The target is a DNA binding protein from Caudoviricetes.

Target sequence: MTMQHSTAEKRKRAERLVENLPDMLTASEVMEFFRVSRTTVGEWLKNGSLPGSMKIGRDWRIPKTDIIDLAIKMYGNTEETGEED

Starting nanobody, numbered sequentially along the chain: QVQLQESGGGLVQAGGSLRVSCAASGRSASSATMAWFRQAPGKEREFLAAMNSDGYTLYGDSVRGRFTISRDYAKNSVDLQLDGLRPEDTAVYYCAAMLLIRRRGRLEQRYYWGQGTQVTVSS

A model of the two together, with the target as the first chain:
Amino acid sequence: MTMQHSTAEKRKRAERLVENLPDMLTASEVMEFFRVSRTTVGEWLKNGSLPGSMKIGRDWRIPKTDIIDLAIKMYGNTEETGEED
Amino acid sequence: QVQLQESGGGLVQAGGSLRVSCAASGRSASSATMAWFRQAPGKEREFLAAMNSDGYTLYGDSVRGRFTISRDYAKNSVDLQLDGLRPEDTAVYYCAAMLLIRRRGRLEQRYYWGQGTQVTVSS
Repeated sequence: MTMQHSTAEKRKRAERLVENLPDMLTASEVMEFFRVSRTTVGEWLKNGSLPGSMKIGRDWRIPKTDIIDLAIKMYGNTEETGEED
Repeated sequence: QVQLQESGGGLVQAGGSLRVSCAASGRSASSATMAWFRQAPGKEREFLAAMNSDGYTLYGDSVRGRFTISRDYAKNSVDLQLDGLRPEDTAVYYCAAMLLIRRRGRLEQRYYWGQGTQVTVSS
């Protein structure tokens, strides 16, 4: 039996997940949040997965709304079970 | 909580194709987002593709159009079809399960990794 979350529930979960993140993130902060490499974040910037992002000089600024939208797609129906400790 | 087993790696000629498979088991496996990464010697682990439990897919830019992620319902696995292989695709291919857990009242990401399957593309 697979838990299905409504669209509103998916967004609410994603918003809770990112509540302590700044409104605009650096690439390093995205790497830390998703636990992925710089190469991976670069791929996401290139393929439109973070569409509101802007390159300012040599640095990226990634809006938190892009992180929420991506988290909805990546984690929308994932199980929220059990504490590990 | 999730165990992952990759299979299907091997040696293939340039221009050839290979299918790698990822069997996921455990209580959280059915809701997890499944992903494929690869790592060549001396390089960072590179994202290739992901599919969430709803079938949404996301591909890495470097493999766009050549690799296809899919679900094999008969095998209960998530597969990556590797087409148009080149020697630079030589790497260990890793399956990952990405999910959320609740820990001390907070939602946290949890990633589970398989041990990898070697793909070698000869020129």

All structures and binding effects described here were computed, and none is an experimental result.

## Round 1

The starting nanobody received tyrosine in place of Asp54 (CDR2) and, in CDR3, methionine in place of Leu100, isoleucine in place of Arg102 and methionine in place of Gln109. Asp54 and Arg102 had formed salt bridges with target Lys10 and Glu80, Leu100 had packed against target Leu17 and Tyr75, and Gln109 had hydrogen-bonded to the target's Phe33 backbone.

The predicted effect was negative, so the starting design remained the baseline. No reliable pose emerged, though losing the salt bridges may have contributed.

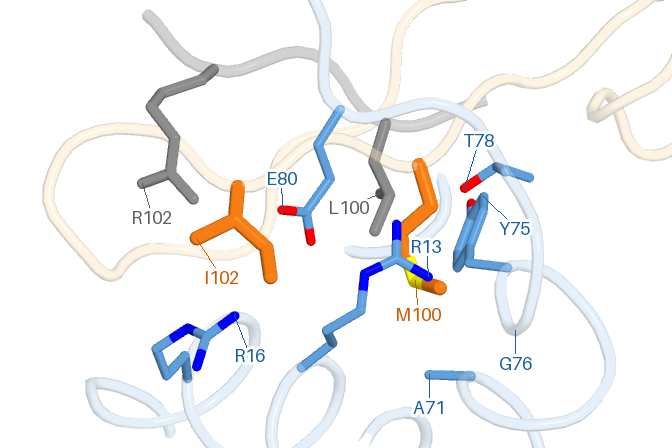
Binder Leu100 to methionine and Arg102 to isoleucine near target Tyr75 and Glu80, with old side chains gray, new ones orange and target residues blue. In every panel, a dashed line is a polar contact in that particular model; some don't hold up in repeat predictions, and the text doesn't count them.

## Round 2

This round put alanine in place of Thr33 (CDR1), isoleucine in place of both Met98 and Leu100, and valine in place of Ile101. Thr33 had packed and hydrogen-bonded with target Met74, and Leu100 had contacted target Leu17, Tyr75 and Thr78. The other two only grazed the target.

The set was predicted to be strongly beneficial and became the baseline. Ala33, Ile98 and Ile100 all packed against target Tyr75, while Ile100 and Arg102 made backbone hydrogen bonds with target Thr81. A snugger nonpolar pocket around the tyrosine ring probably helped, although no single replacement can be credited.

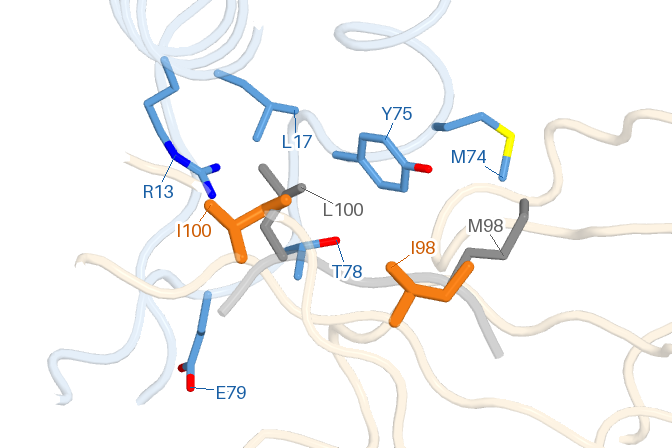
Isoleucines at binder positions 98 and 100, with target Leu17, Met74 and Tyr75.

## Round 3

The variant had leucine in place of Ala32, valine in place of Ile100, glutamate in place of Arg102 and lysine in place of Arg103. Ile100 had packed against target Leu17, Tyr75 and Thr78, and Arg102 had paired with target Glu80. Ala32 and Arg103 touched little.

By the model, it was less likely to bind, and the baseline stood. Glu102 paired with target Arg16 instead, and Lys103 reached target Asp85, but Val100 kept only target Leu17. The loop's lost backbone bonds to the acidic C-terminal tail may have outweighed the new pairing.

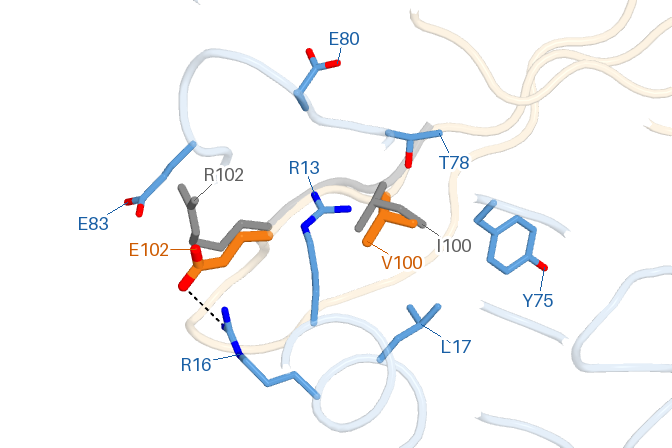
Binder Ile100 to valine and Arg102 to glutamate, with target Arg16, Leu17 and Glu80.

## Round 4

Glycine went in place of both Asp54 and Arg103, phenylalanine in place of Tyr59 and glutamate in place of Gln109. Asp54, Tyr59 and Gln109 had hydrogen-bonded to target Asn77, Trp44 and Phe33 respectively, while Arg103 had no stable partner.

The predicted effect was strongly negative, and the set was dropped. The pose was uncertain, but glutamate normally cannot donate a hydrogen bond to a backbone carbonyl as glutamine can.

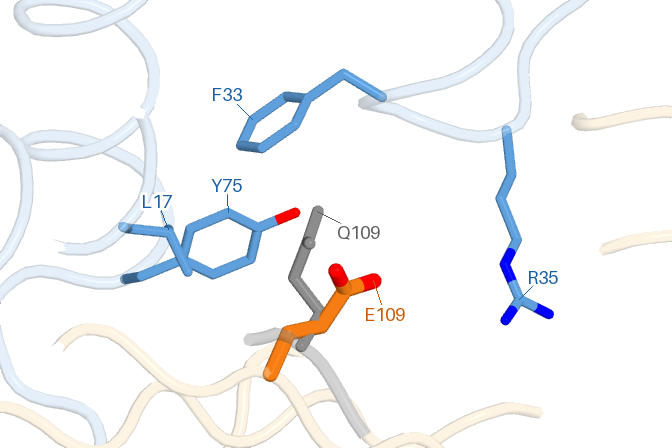
Binder Gln109 to glutamate, near target Phe33 and Tyr75.

## Round 5

CDR2 received leucine in place of Ala50 and glycine in place of Tyr59, and CDR3 lysine in place of Arg106 and tyrosine in place of Arg110. Ala50 had brushed target Met74, and Arg106 target Glu19 and Asn20. Tyr59's backbone had bonded to target Trp44, and Arg110 had paired with target Glu83.

This combination was predicted to be beneficial and was carried forward as the baseline. Leu50 packed against target Met74, and framework Phe47 gained contact with target Trp44. The fuller hydrophobic packing plausibly outweighed the lost hydrogen bond and salt bridge.

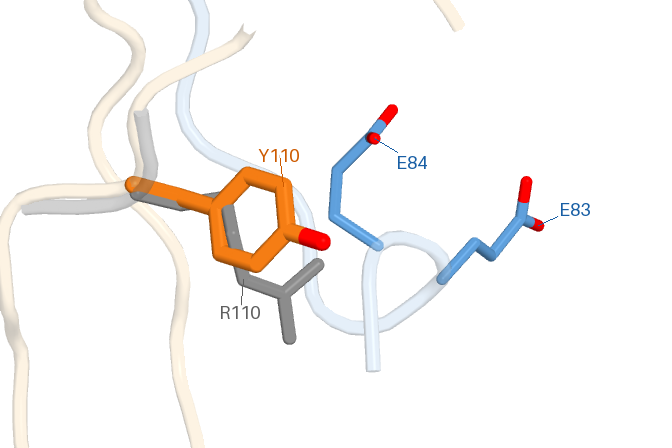
Binder Arg110 to tyrosine, with target Glu83 and Glu84.

## Round 6

The replacements were tyrosine in place of Ser31, tryptophan in place of Asn52, threonine in place of Val101 and valine in place of Tyr111. Ser31, Asn52 and Tyr111 had hydrogen-bonded to the target backbone at Glu79, Lys73 and Phe34, and Val101 had rested against target Glu84.

The model rated binding much less likely, leaving the baseline unchanged. It found no dependable pose. Large rings may have crowded sites suited to small polar residues.

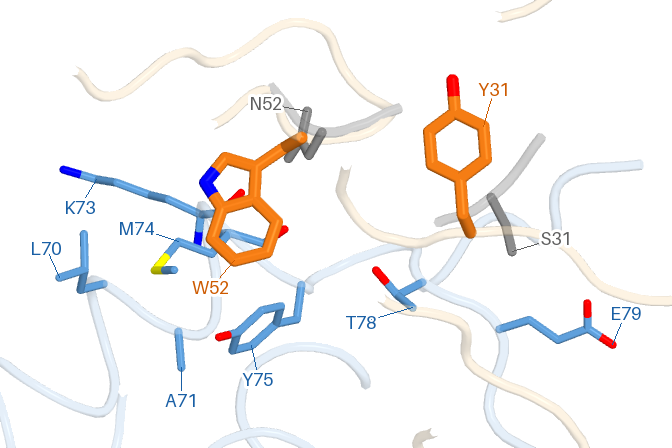
Binder Asn52 to tryptophan and Ser31 to tyrosine, near target Lys73, Thr78 and Glu79.

## Round 7

Here methionine stood in place of Leu50, leucine in place of both Asp54 and Ile100, and glutamate in place of Tyr111. Leu50 and Ile100 had packed against target Met74 and Tyr75, while Asp54 and Tyr111 had bonded to target Asn77 and Phe34.

The set was predicted to be strongly deleterious and was discarded. With no convincing pose, the loss of those hydrogen bonds was only a possible cause.

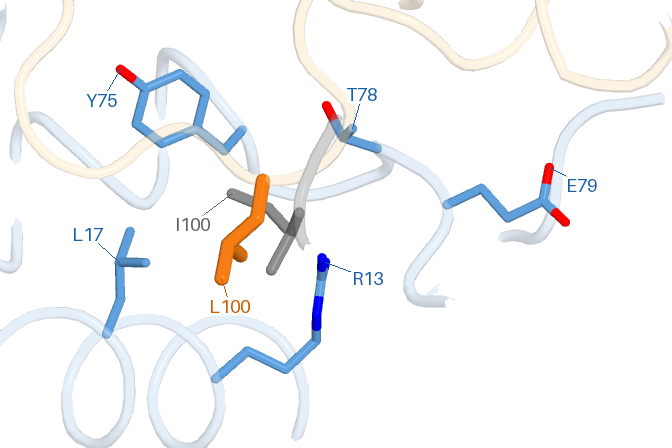
Binder Ile100 to leucine, near target Leu17, Tyr75 and Thr78.

## Round 8

The design took lysine in place of Ser28, valine in place of Leu50, and methionine in place of both Tyr56 and Gln109. Ser28 and Gln109 had hydrogen-bonded to target Glu79 and Phe33, and Leu50 and Tyr56 had covered target Met74.

A large negative effect was predicted, so the baseline held. The pose shifted, and Ile100 lost target Leu17. Met109 still packed against target Phe33 and Tyr75 but could not make the hydrogen bond, suggesting that packing alone was insufficient there.

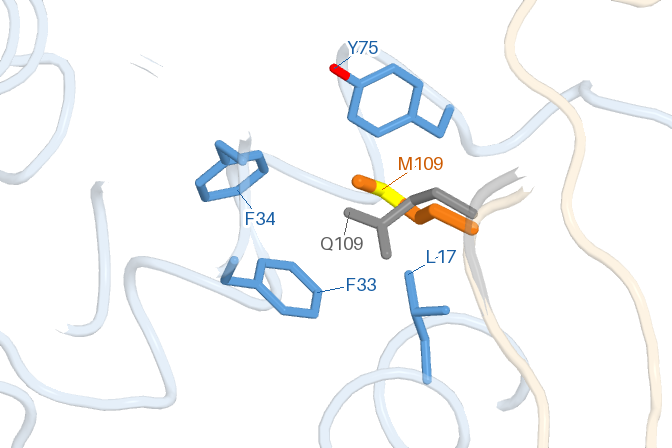
Binder Gln109 to methionine, with target Phe33 and Tyr75.

## Round 9

This variant carried asparagine in place of Ser31, phenylalanine in place of Leu58, valine in place of Ile98 and threonine in place of Leu99. Ser31 and Leu99 had contacted target Thr78, Ile98 target Tyr75, and Leu58 target Trp44, Leu70 and Met74.

It was predicted to be deleterious and was not kept. Phe58 and Val98 preserved the packing, but Asn31 bonded to target Thr2 instead of the tail, and Thr99 only skimmed target Thr78. A looser hold on the tail was the likely cost.

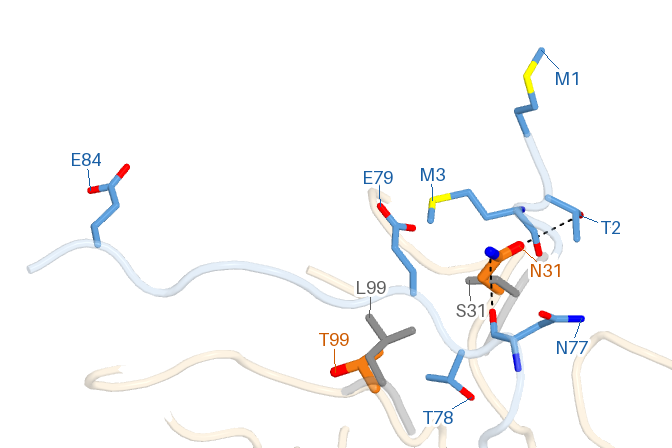
Binder Ser31 to asparagine and Leu99 to threonine, with target Thr2, Thr78 and Glu79.

## Round 10

Valine was put in place of Ser31, tyrosine in place of both Leu50 and Leu99, and tryptophan in place of Tyr112. Ser31 and Leu99 had held target Thr78, Leu50 had met target Met74, and Tyr112 had grazed target Glu84.

Binding became far less likely, by the model, and the baseline stayed. Tyr50 reached target Tyr75, but Val31 and Tyr99 made only glancing contacts, and Phe47 lost target Trp44. Both the tail and the hydrophobic patch seemed to fit less well.

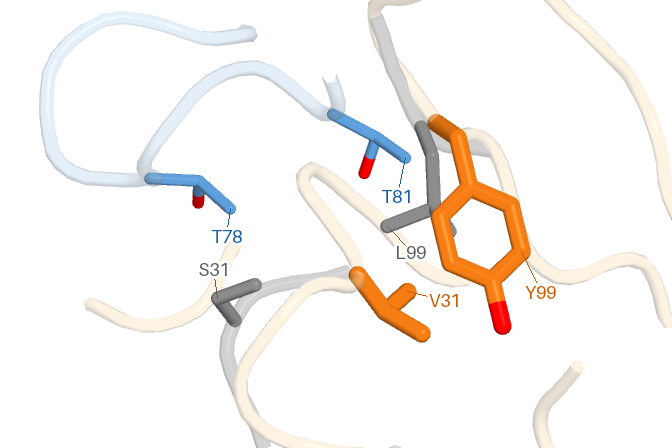
Binder Ser31 to valine and Leu99 to tyrosine, with target Thr78 and Thr81.

## Round 11

Tryptophan went in place of both Ser31 and Leu58, tyrosine in place of Leu50 and phenylalanine in place of Leu107. Ser31 had bonded to the target's tail, Leu50 and Leu58 had shared target Met74, and Leu107 had lain against target Arg13, Arg16, Leu17 and Glu80.

The predicted effect was sharply negative, and the variant was set aside. No pose was trustworthy. So many rings may have overfilled the interface.

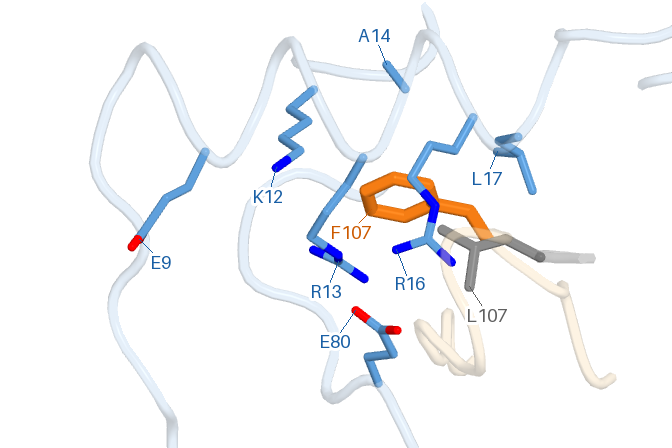
Binder Leu107 to phenylalanine, near target Arg13, Arg16 and Leu17.

## Round 12

The round introduced glutamine in place of both Ser30 and Ser31, arginine in place of Lys106 and tryptophan in place of Tyr111. Ser30, Ser31 and Tyr111 had hydrogen-bonded to target Thr2, Glu79 and Phe34, while Lys106 had barely met the target.

The model judged it less likely to bind than the baseline, which was retained. Those bonds all disappeared, although Trp111 still packed against target Arg35. The missing hydroxyl groups probably mattered.

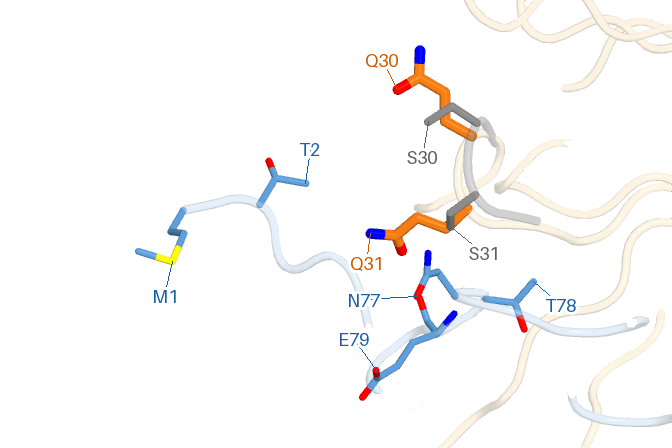
Glutamines at binder positions 30 and 31, with target Thr2, Thr78 and Glu79.

## Round 13

The replacements were tryptophan in place of Arg27, alanine in place of Leu99, tyrosine in place of Arg103 and lysine in place of Leu107. Both arginines had brushed the target's tail, Leu99 had packed against target Thr78, and Leu107 against the helix bearing target Arg13 and Arg16.

They were predicted to be deleterious and were dropped. Lys107 formed a salt bridge with target Glu80 but sat near target Arg16, and Ala99 hardly reached target Thr78. Repulsion and thinner packing may have offset the gain.

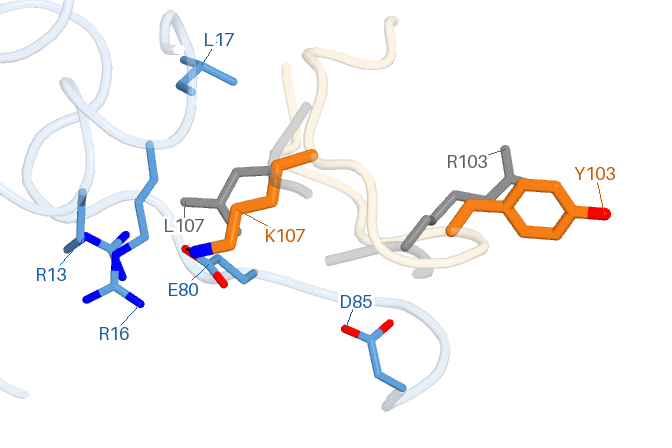
Binder Leu107 to lysine and Arg103 to tyrosine, with target Arg16, Glu80 and Asp85.

## Round 14

The variant placed arginine in place of Ser31, valine in place of Ser53, threonine in place of Asp54 and glycine in place of Ile100. The first three had touched the target's Asn77 to Glu79 stretch, and Ile100 had packed against target Leu17, Tyr75 and Thr78.

The prediction was strongly negative, so nothing carried forward. The pose was unresolved, but glycine would leave the space filled by Ile100 empty.

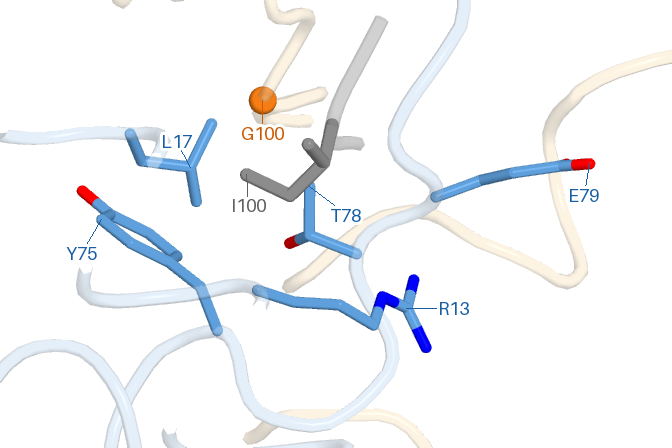
Binder Ile100 to glycine, near target Leu17 and Tyr75.

## Round 15

Threonine returned in place of Ala33, with aspartate in place of both Asn52 and Ile98 and valine in place of Ile100. Asn52 had bonded to the target's Lys73 backbone, and the others had surrounded target Tyr75.

The result was much less likely to bind, by the model, and was rejected. No clear pose formed. Burying a charge beside the tyrosine ring may have been costly.

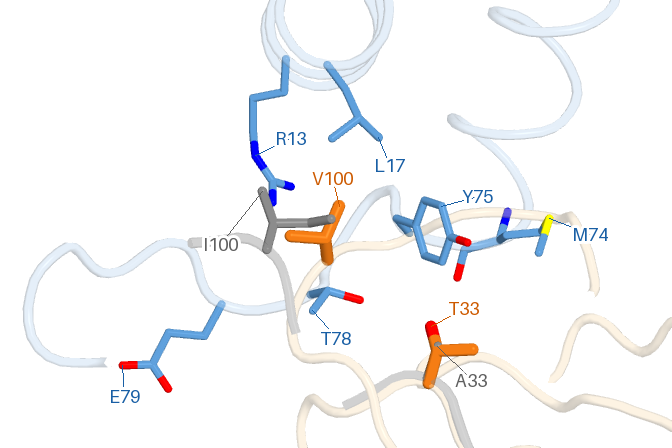
Binder Ile100 to valine and Ala33 to threonine, near target Met74 and Tyr75.

## Round 16

This design had arginine in place of Ser31, threonine in place of Tyr56, leucine in place of Ile100 and proline in place of Gln109. Ser31 had held target Thr78 and Glu79, Tyr56 target Lys73 and Met74, and Ile100 and Gln109 had flanked target Tyr75.

It was predicted to be strongly deleterious, and the baseline remained. Leu100 made extra contacts with the tail, but Arg31 lost target Thr78, Thr56 lost target Met74, and Pro109 lost the bond to target Phe33. Those losses apparently dominated.

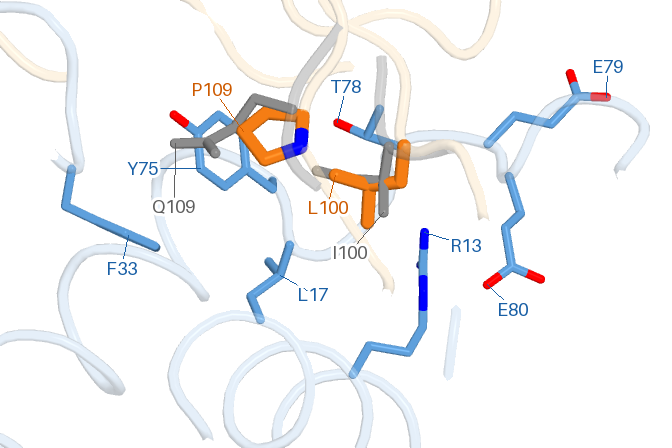
Binder Ile100 to leucine and Gln109 to proline, with target Leu17, Phe33 and Tyr75.

## Round 17

Glutamate was tried in place of Leu58, tryptophan in place of Arg102, threonine in place of Arg103 and leucine in place of Tyr112. Leu58 had packed against target Trp44, Leu70 and Met74, and Arg102 had paired with target Glu80. The others only grazed the tail.

The model predicted a large negative effect, and the set was abandoned. It gave no firm pose, although a carboxylate would be expected to suit that nonpolar patch poorly.

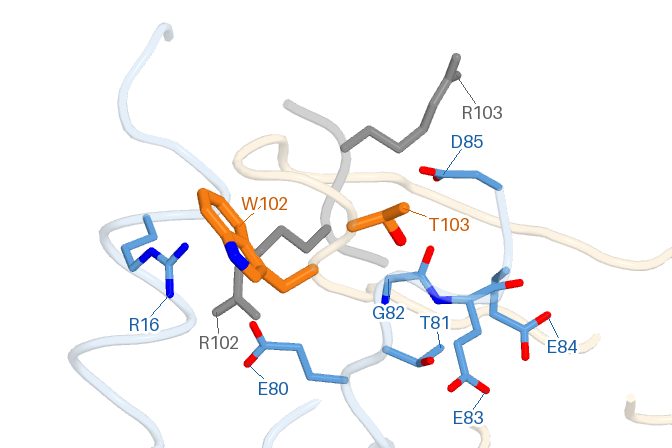
Binder Arg102 to tryptophan and Arg103 to threonine, near target Arg16, Glu80 and Asp85.

## Round 18

The nanobody received methionine in place of Asn52, aspartate in place of Val101, threonine in place of Lys106 and tryptophan in place of Leu107. Asn52 had bonded to target Lys73, Val101 had touched target Glu84, Lys106 had brushed target Asn20, and Leu107 had packed against target Arg16 and Leu17.

These were predicted to be highly deleterious and were not adopted. The pose was unreliable, but the acidic tail may have repelled Asp101.

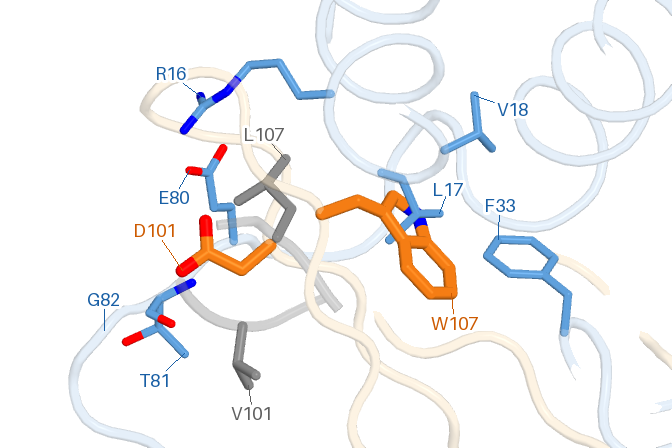
Binder Leu107 to tryptophan and Val101 to aspartate, near target Arg16, Leu17 and Glu80.

## Round 19

The variant had threonine in place of Tyr56, leucine in place of Ile98, isoleucine in place of Val101 and proline in place of Gln109. Tyr56 had covered target Lys73 and Met74, Ile98 target Tyr75 and Val101 target Glu84, while Gln109 had bonded to target Phe33.

The predicted effect was negative, and the baseline was kept. Leu98 gained target Met74 as Thr56 lost it, and Pro109 packed against target Phe33 and Tyr75 without the hydrogen bond. That loss, with Leu99 leaving target Thr78, may explain the result.

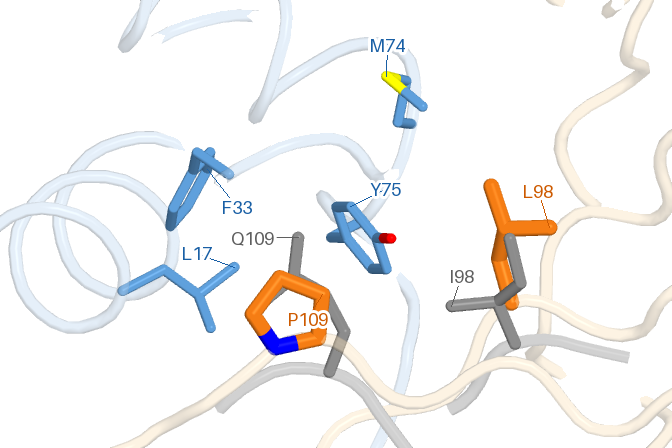
Binder Gln109 to proline and Ile98 to leucine, with target Phe33, Met74 and Tyr75.

## The resulting design

The best design came from round 5 and combined its replacements with those of round 2. It was predicted to be far more likely to bind than the starting nanobody, with moderate confidence in the interface.

Final sequence: QVQLQESGGGLVQAGGSLRVSCAASGRSASSAAMAWFRQAPGKEREFLALMNSDGYTLGGDSVRGRFTISRDYAKNSVDLQLDGLRPEDTAVYYCAAILIVRRRGKLEQYYYWGQGTQVTVSS

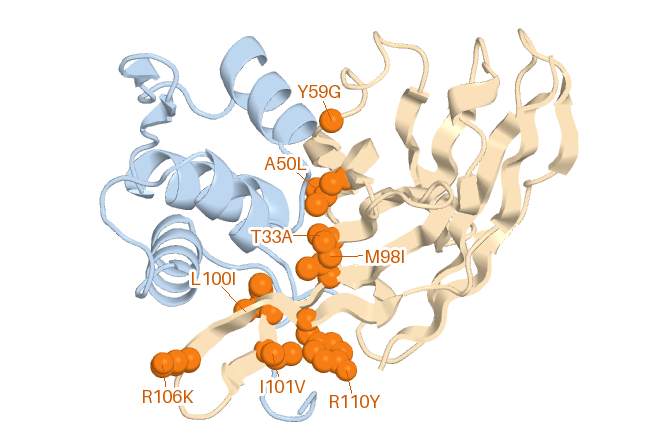
The final complex, with the target pale blue, the binder pale orange and side chains that differ from the start as orange spheres.

## What the target wanted

Replacements always came in groups, so preferences at single positions were inferences. The predictions favored a compact nonpolar core: binder Ala33, Ile98 and Ile100 around target Tyr75, Leu50, Tyr56 and Leu58 over target Met74, and Phe47 against target Trp44. Leucines at binder positions 99 and 107 suited target Thr78 and Leu17.

Around that core, they favored hydrogen-bonding side chains, with binder Ser31, Asn52, Gln109 and Tyr111 reaching the target backbone and Asp54 meeting target Asn77. The acidic tail was best held by backbone bonds from binder Ile100 and Arg102, together with Arg102's salt bridge to target Glu80.

The predictions disfavored sets that put charges in the core, added bulky rings at binder positions 31, 50, 52 or 107, shrank Leu99 or Ile100, or replaced Ser31 or Gln109.